# Nanobody design review: a bacterial carrier domain

The target is a bacterial carrier domain-containing protein, and the sequence used here may represent just one of its domains.

Target sequence: MNLTEQVLHVLDNALSLQGRATAFDRDTPLLGSLPELDSMAVLAVITGLENHFAITFSDDELHGAVFATVGSLCDLVEQSLARQAS

Starting nanobody (VHH): EVQLVESGGGLVQPGGSLRLSCAASGFTVSNYFMYWVRQAPGKGLEWVSEIMPLTSITKYPQSVRGRFTISRDNAKNTLYLQMNSLRPEDTAVYYCAKPTFYSASREEMFELGVRGQGTLVTVSS

This is the structural model for those sequences.
């Protein structure tokens, strides 16, 4: 499963989308477009990503722009994985 | 440095209105989820409202829904809480807050986040 598919799986589970995320792609808007995505849902998504990828995000990375689209969320994960790998 | 300064509290009669302000510095308010929380005398913290980053989508608990309105002025980097139809049980210190996502719960998001010293609202005859 590629990184985007893994992120979509975590997103689907954390927001209880019941498979709806399988139709998403990197351009799919999230914040402001998914009513399920409030502050508690954001916490659940972050926790799910950290657990799934075995990473830790820094607090200064976690602003609204990273949740603008599926793609921006994927980029956040990639940046954290690259930091951990080095 | 990141700071939040609440103002606008005071004494008001039941049924009255008050607008609280939260001036933010060191960050752009519209980029973050922002909360208002309150603490009544001898009580724990109660979440009162939330505004979503980048949009104007808001949420409220049933205790204040229809009476309180959170808003944001991005040009002034300032958060507001409009409180109408005030009741004695609304008496509390009110805080604005920027939550942290380095937590395991909503309570920790507020407790470990950034907040000001608060502003006191007293609703009494």
């Amino acid at each position: 499963m590629n990184l985007t598919e893994q992120v979509l799986h975590v997103l689907d589970n954390a927001l209880s989308l019941q498979g709806r995320a399988t139709a998403f792609d990197r351009d799919t808007p999230l914040l402001g477009s998914l009513p399920e995505l409030d502050s508690m849902a954001v916490l659940a998504v972050i926790t799910g990503l950290e657990n799934h990828f075995a990473i830790t995000f820094s607090d200064d990375e976690l602003h609204g722009a990273v949740f603008a689209t599926v793609g921006s969320l994927c980029d956040l994960v990639e940046q954290s994985l690259a930091r951990q790998a080095s | 440095e990141v700071q939040l300064v609440e103002s606008g509290g005071g004494l008001v009669q039941p049924g009255g209105s008050l607008r609280l302000s939260c001036a933010a510095s060191g960050f752009t308010v519209s980029n973050y989820f922002m909360y208002w929380v309150r603490q009544a005398p001898g009580k724990g913290l109660e979440w009162v409202s939330e505004i979503m980053p980048l949009t104007s989508i808001t949420k409220y608990p049933q205790s204040v829904r229809g009476r309180f309105t959170i808003s944001r002025d991005n040009a002034k980097n300032t958060l507001y809480l409009q409180m109408n139809s005030l009741r004695p049980e609304d008496t509390a210190v009110y805080y604005c807050a920027k939550p942290t996502f380095y937590s395991a719960s909503r309570e920790e998001m507020f407790e470990l986040g950034v907040r000001g010293q608060g502003t006191l609202v007293t609703v009494s005859s």

The site on the target combines helical residues S39, M40, V42, L43, D59, D60, G64 and A65 with loop residues L31, G32, P35, L37, D38, L62 and H63. Numbering runs sequentially along each chain rather than following an antibody scheme.

All structures and binding outcomes here come from prediction, and none has been measured. Every mutation is in the binder, and each mutant is built on the current lead, initially the starting nanobody.

## The CDR2 edge and the contacts around target S39

The first mutant combines L54F in CDR2 with K98R and S103I in CDR3. Binder L54 rests on target G64, K98 has no steady partner, and S103 grazes target L43. The combination is expected to weaken binding. The mutant cannot be placed reliably on the target, so contacts do not show which of the larger side chains is responsible.

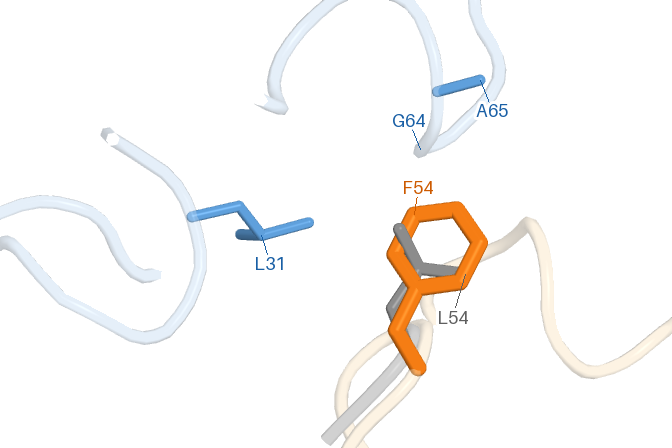
L54F beside target L31, G64 and A65, with the old side chain in gray, the new one in orange and target residues in blue. The close-ups each come from a single predicted structure, whose polar contacts are dashed; the text follows the consensus of the predictions, so the two can differ.

F33P in CDR1 and E50Q in CDR2 alter a ring that lies against target D38, S39 and V42 and a carboxylate that hydrogen-bonds to the backbone and side chain of S39. When both are applied, predicted binding weakens sharply. No dependable complex emerges. Proline cannot offer an aromatic face, and glutamine is a weaker hydrogen-bond acceptor than glutamate, so either could contribute.

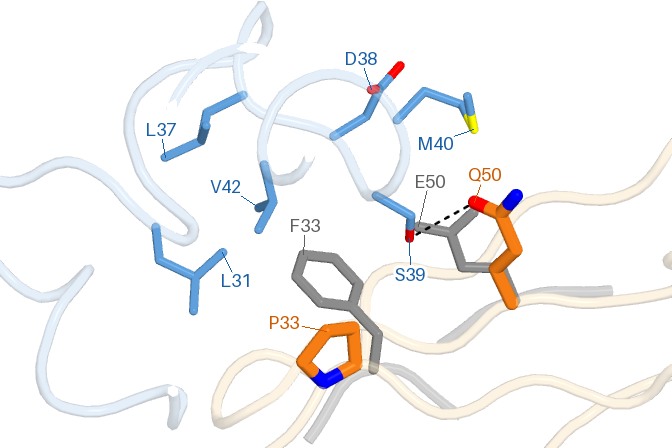
F33P and E50Q near target D38, S39, M40 and V42.

S105M lengthens a CDR3 serine that only brushes target L43. Against the current lead, this mutant loses on predicted affinity. The methionine reaches target V42 and L43, but the nanobody shifts: binder F33 leaves target D38 and V42, and binder Y35 loses its hydrogen bond to target S39. New contacts from binder T55 and K59 apparently fail to compensate.

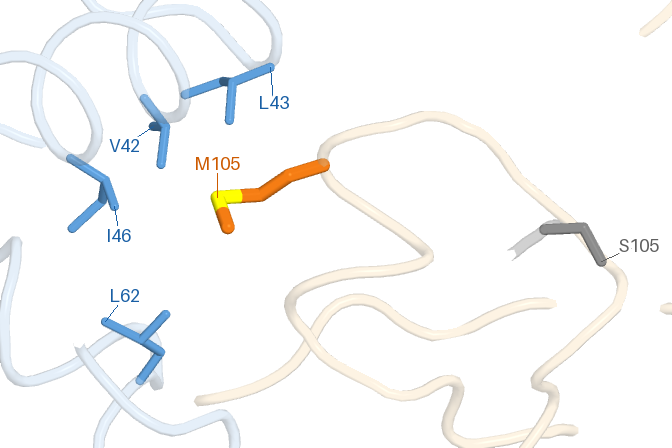
S105M near target V42, L43, I46 and L62, with the old binder laid onto the new pose.

E50T shortens the binder glutamate that holds target S39, while K98E reverses a CDR3 charge with no steady target contact. In silico, the pair should lower affinity greatly. The binding geometry is unresolved. Both mutants lacking binder E50 fare badly, which suggests that its hydrogen bonds matter, although neither changes it alone.

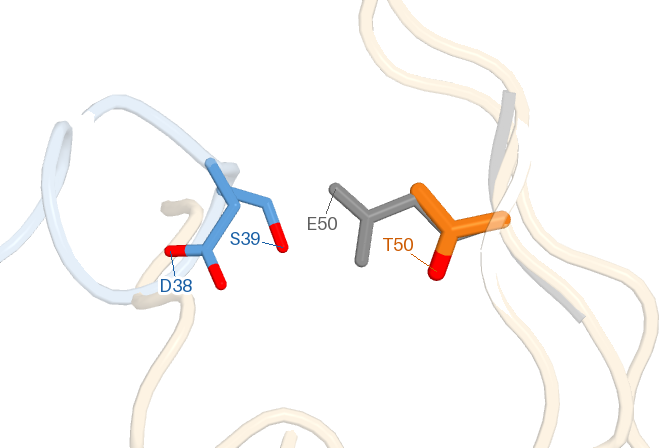
E50T beside target D38 and S39, with the mutant laid onto the earlier design's pose.

## The CDR1 and CDR3 contacts along the rim

N31D places an acid at a CDR1 position whose backbone hydrogen-bonds to the backbone of target G64. As modelled, the mutant probably binds about equally well. The bond survives, as suits an interaction that needs no side chain, although binder M109 loses contact with target L43. The current lead is unchanged.

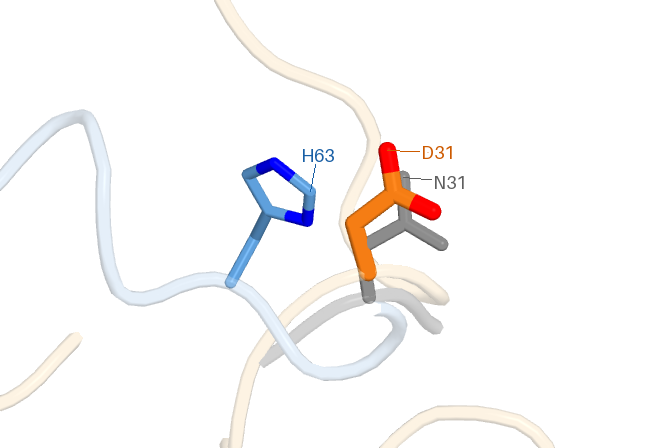
N31D next to target H63.

Y102V and S103M change adjacent CDR3 residues. Binder Y102 lies along target F57, S58 and D59 and hydrogen-bonds to their backbone, while S103 skims target L43. The pair is expected to leave binding about as is. Valine covers the same stretch without those bonds, methionine finds no steady partner, and the backbone of binder F101 gains a bond to target D59. The tyrosine's bonds therefore look replaceable.

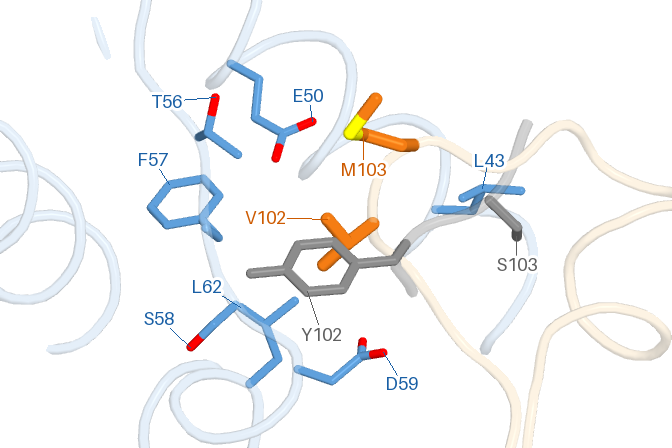
Y102V and S103M near target L43, F57, S58 and D59.

The next mutant carries S56D in CDR2 with A104P and R106L in CDR3. Binder S56 has no lasting contact, A104 lightly meets target L43, and R106 leans on target M40. With these applied, computed binding weakens. There is no trustworthy pose to interpret. A stiffer CDR3 or a more negative binder facing an acidic site could be the cause.

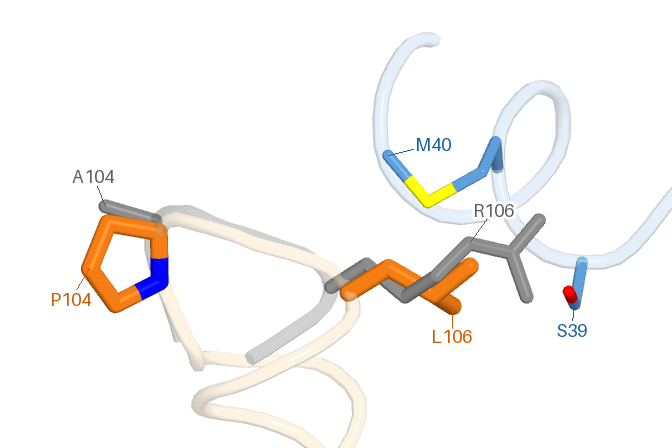
R106L and A104P near target S39 and M40, with the mutant laid onto the earlier design's pose.

Y102L changes only the binder tyrosine that bonds to the backbone of target F57, S58 and D59. Against the current lead, it roughly ties on predicted affinity. Leucine touches just target D59, further evidence that neither the ring nor the hydroxyl is essential. The starting nanobody remains the current lead.

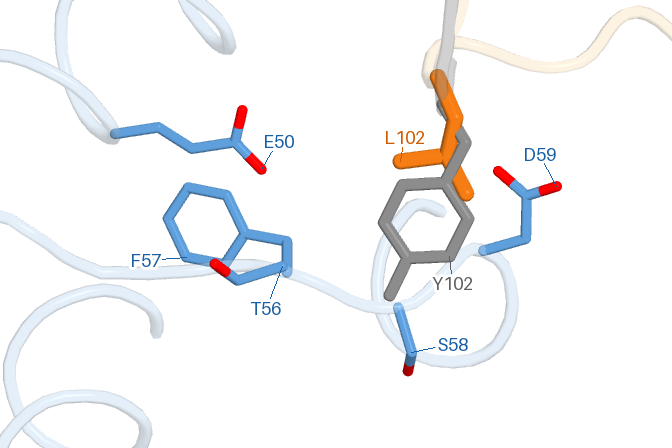
Y102L alongside target T56, F57, S58 and D59.

## The CDR1 and CDR2 face over target D38, S39 and G64

N31D now appears with M52I in CDR2. Binder N31 makes the backbone bond to target G64, and M52 sits against target L31 and D38. In silico, the pair should raise affinity, and it becomes the current lead. Binder D31 keeps the bond and I52 retains the contact with target D38, while binder Y102 loses its backbone bonds to target F57 and S58. Since N31D alone is neutral, M52I is the likelier source of the gain. A less flexible, branched side chain may fit better, but no new contact explains it.

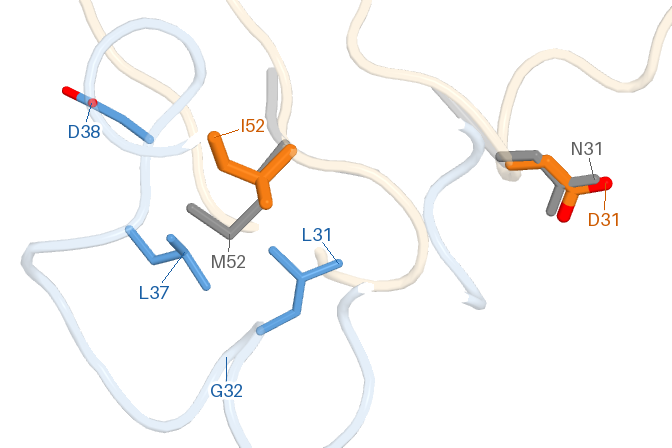
M52I and N31D with target L31, G32, L37 and D38.

Y35T in CDR1 joins L54Q and I57S in CDR2. Binder Y35 hydrogen-bonds to target S39, while L54 and I57 cover target G64 and G32, respectively. This mutant is predicted to bind far worse. None of the new residues holds a steady contact, and binder I52 loses target D38. Glycines leave backbone exposed for nonpolar side chains to cover, so stripping that cover is a plausible cause, though the three effects cannot be separated.

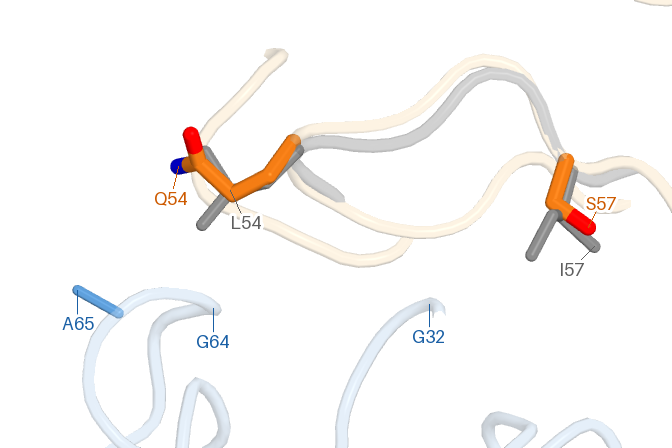
L54Q and I57S near target G32, G64 and A65.

F33T and Y35M remove two CDR1 rings, the first lying on target D38, S39 and V42 and the second bonded to S39. Together they are expected to weaken binding severely. The prediction settles on no clear arrangement. Threonine is probably too small to replace the phenylalanine surface, although Y35M may share the blame.

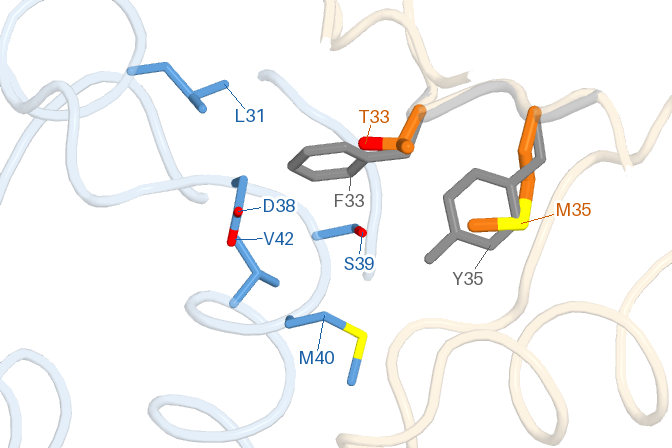
F33T and Y35M near target D38, S39 and V42, with the mutant laid onto the earlier design's pose.

F33T recurs with D31Q and L54N, so the same ring changes along with two binder residues that meet target G64. When all three are applied, modelled binding falls steeply. Again the complex is unresolved. Every mutant that replaces binder F33 suffers a large loss, which points to that ring without isolating it.

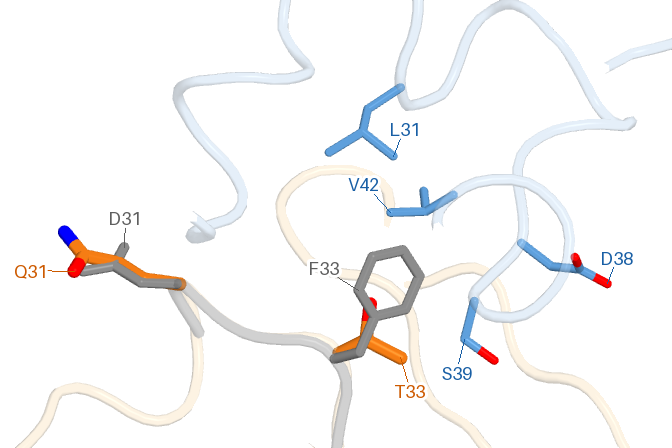
F33T and D31Q with target L31, D38, S39 and V42, the mutant laid onto the earlier design's pose.

Y35N alone replaces the binder tyrosine that touches and hydrogen-bonds to target S39. Against the current lead, it wins on predicted affinity and is carried forward. Asparagine makes no steady target contact, while binder F101 trades target I46 for L62. That reseating may help, but the contacts give no firm explanation. The tyrosine's bond appears dispensable here.

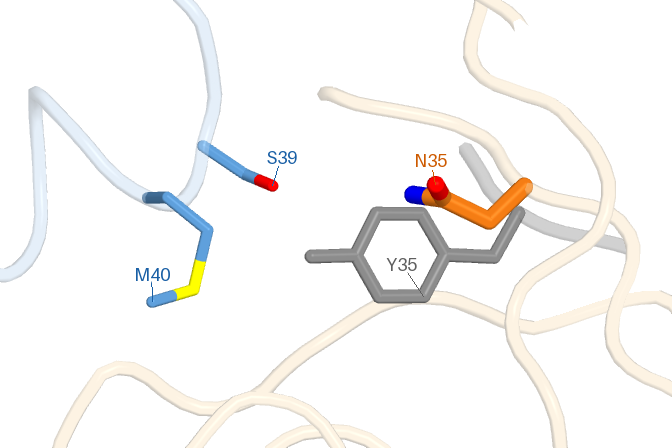
Y35N beside target S39 and M40.

## CDR3 and its CDR1 neighbors

N35Y restores the CDR1 tyrosine and F110I changes CDR3, where neither outgoing residue steadily touches the target. In silico, the pair should not appreciably alter affinity. Binder Y35 regains its bond to target S39, F101 regains target I46, and I110 makes no lasting contact. F110I might offset the reversal, or the preference at position 35 may be weak. The current lead keeps N35 and F110.

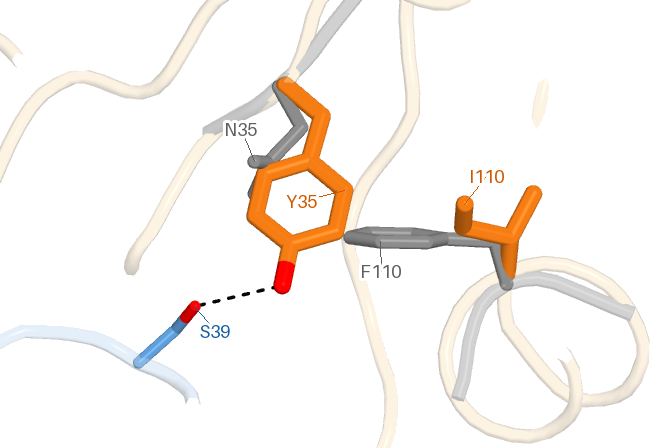
N35Y and F110I with target S39.

E111A removes a CDR3 carboxylate that has no regular partner on the target. By prediction, the mutant probably binds about equally well. Alanine makes no steady contact either, consistent with a position outside the interface, and it is not kept.

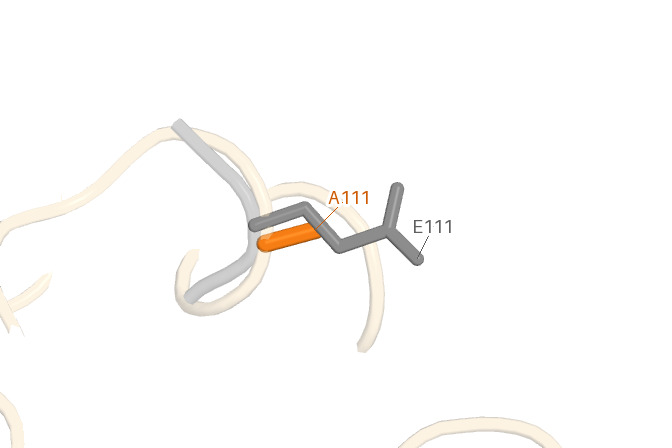
E111A, with no target residue close enough to be drawn.

R106L, this time alone, replaces the CDR3 arginine resting on target M40. It is expected to weaken binding. Leucine still touches M40, so nonpolar contact seems insufficient. The likely missing ingredient is arginine's positive charge or hydrogen-bonding reach near an acidic surface.

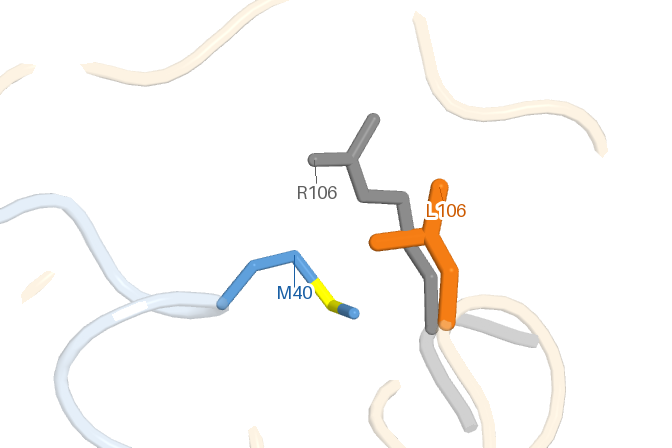
R106L against target M40.

Y32W and N35Y in CDR1 come with S103G in CDR3. Binder Y32 touches target H63, N35 has no steady partner, and S103 grazes target L43. When these are applied, predicted binding strengthens, and the mutant becomes the current lead. Tryptophan spans target D60, L62 and H63, tyrosine bonds to target S39 again, and glycine still only skims L43. Binder R106 gains a salt bridge to target D38 and a hydrogen bond to S39. A close approach of like charges between binder E50 and target D38 disappears, as does the backbone bond from binder F101 to target D59. Broader aromatic coverage and better charge pairing could both help, but no single mutation can take the credit.

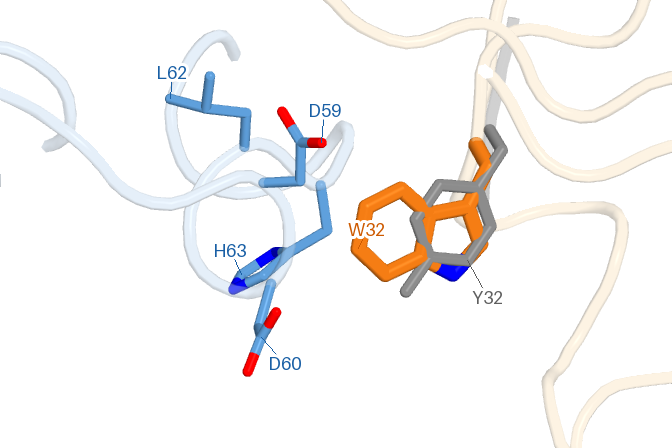
Y32W beside target D59, D60, L62 and H63.

F101H and R106W both alter CDR3. Binder F101 nestles among target S39, V42, L43 and L62, while R106 engages target D38, S39 and M40. Against the current lead, this mutant loses heavily on predicted affinity. It has no reliable placement. Histidine is probably too polar for the largely hydrophobic patch, and tryptophan cannot form the salt bridge, but their shares of the loss are unknown.

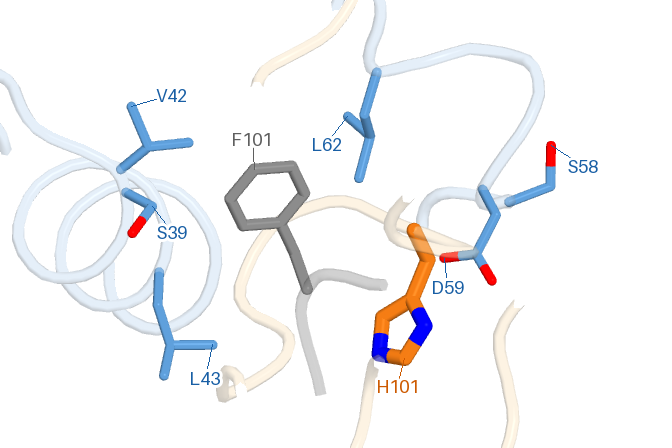
F101H near target S39, V42, L43 and L62, with the mutant laid onto the earlier design's pose.

## The interface as a whole

The best design carries N31D, Y32W, M52I and S103G, with position 35 back at its original tyrosine. It is predicted to bind far better than the starting nanobody, through a confidently modelled interface.

Final sequence: EVQLVESGGGLVQPGGSLRLSCAASGFTVSDWFMYWVRQAPGKGLEWVSEIIPLTSITKYPQSVRGRFTISRDNAKNTLYLQMNSLRPEDTAVYYCAKPTFYGASREEMFELGVRGQGTLVTVSS

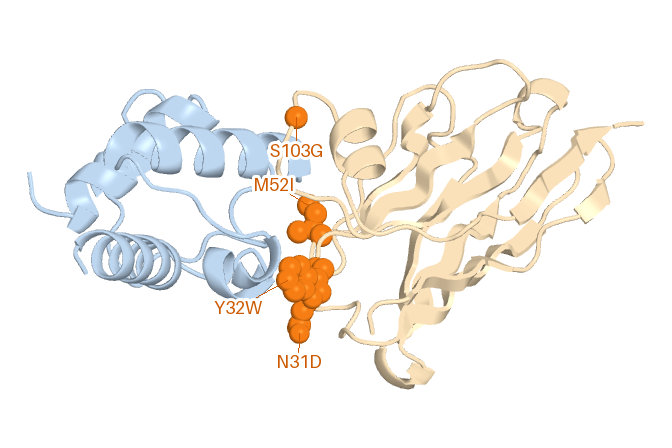
The final complex, with the target in pale blue, the binder in pale orange and side chains that differ from the start as orange spheres.

The predictions favor a binder that surrounds target D38 and S39. That means an aromatic ring at binder position 33, a glutamate at 50 to accept hydrogen bonds from S39, and an arginine at 106 to pair with D38. Only the arginine is supported by a single mutation, and the case for the other two rests on combined changes.

Around this polar center, they favor nonpolar coverage: binder F101 on target V42, L43 and L62, binder W32 across target D60, L62 and H63, and binder I52 against target L31 and D38. Binder L54 and I57 appear worth keeping over the target's glycines. There is more freedom at binder position 31, which bonds through its backbone, at 35, where tyrosine and asparagine both serve, and at 102 and 111.

The predictions disfavor mutants that remove binder F33 or E50, neutralize R106, or put polar residues in place of the hydrophobic contacts. Added bulk at binder position 105 also calls for caution, since methionine there gains local contact while shifting the nanobody away from interactions it already has.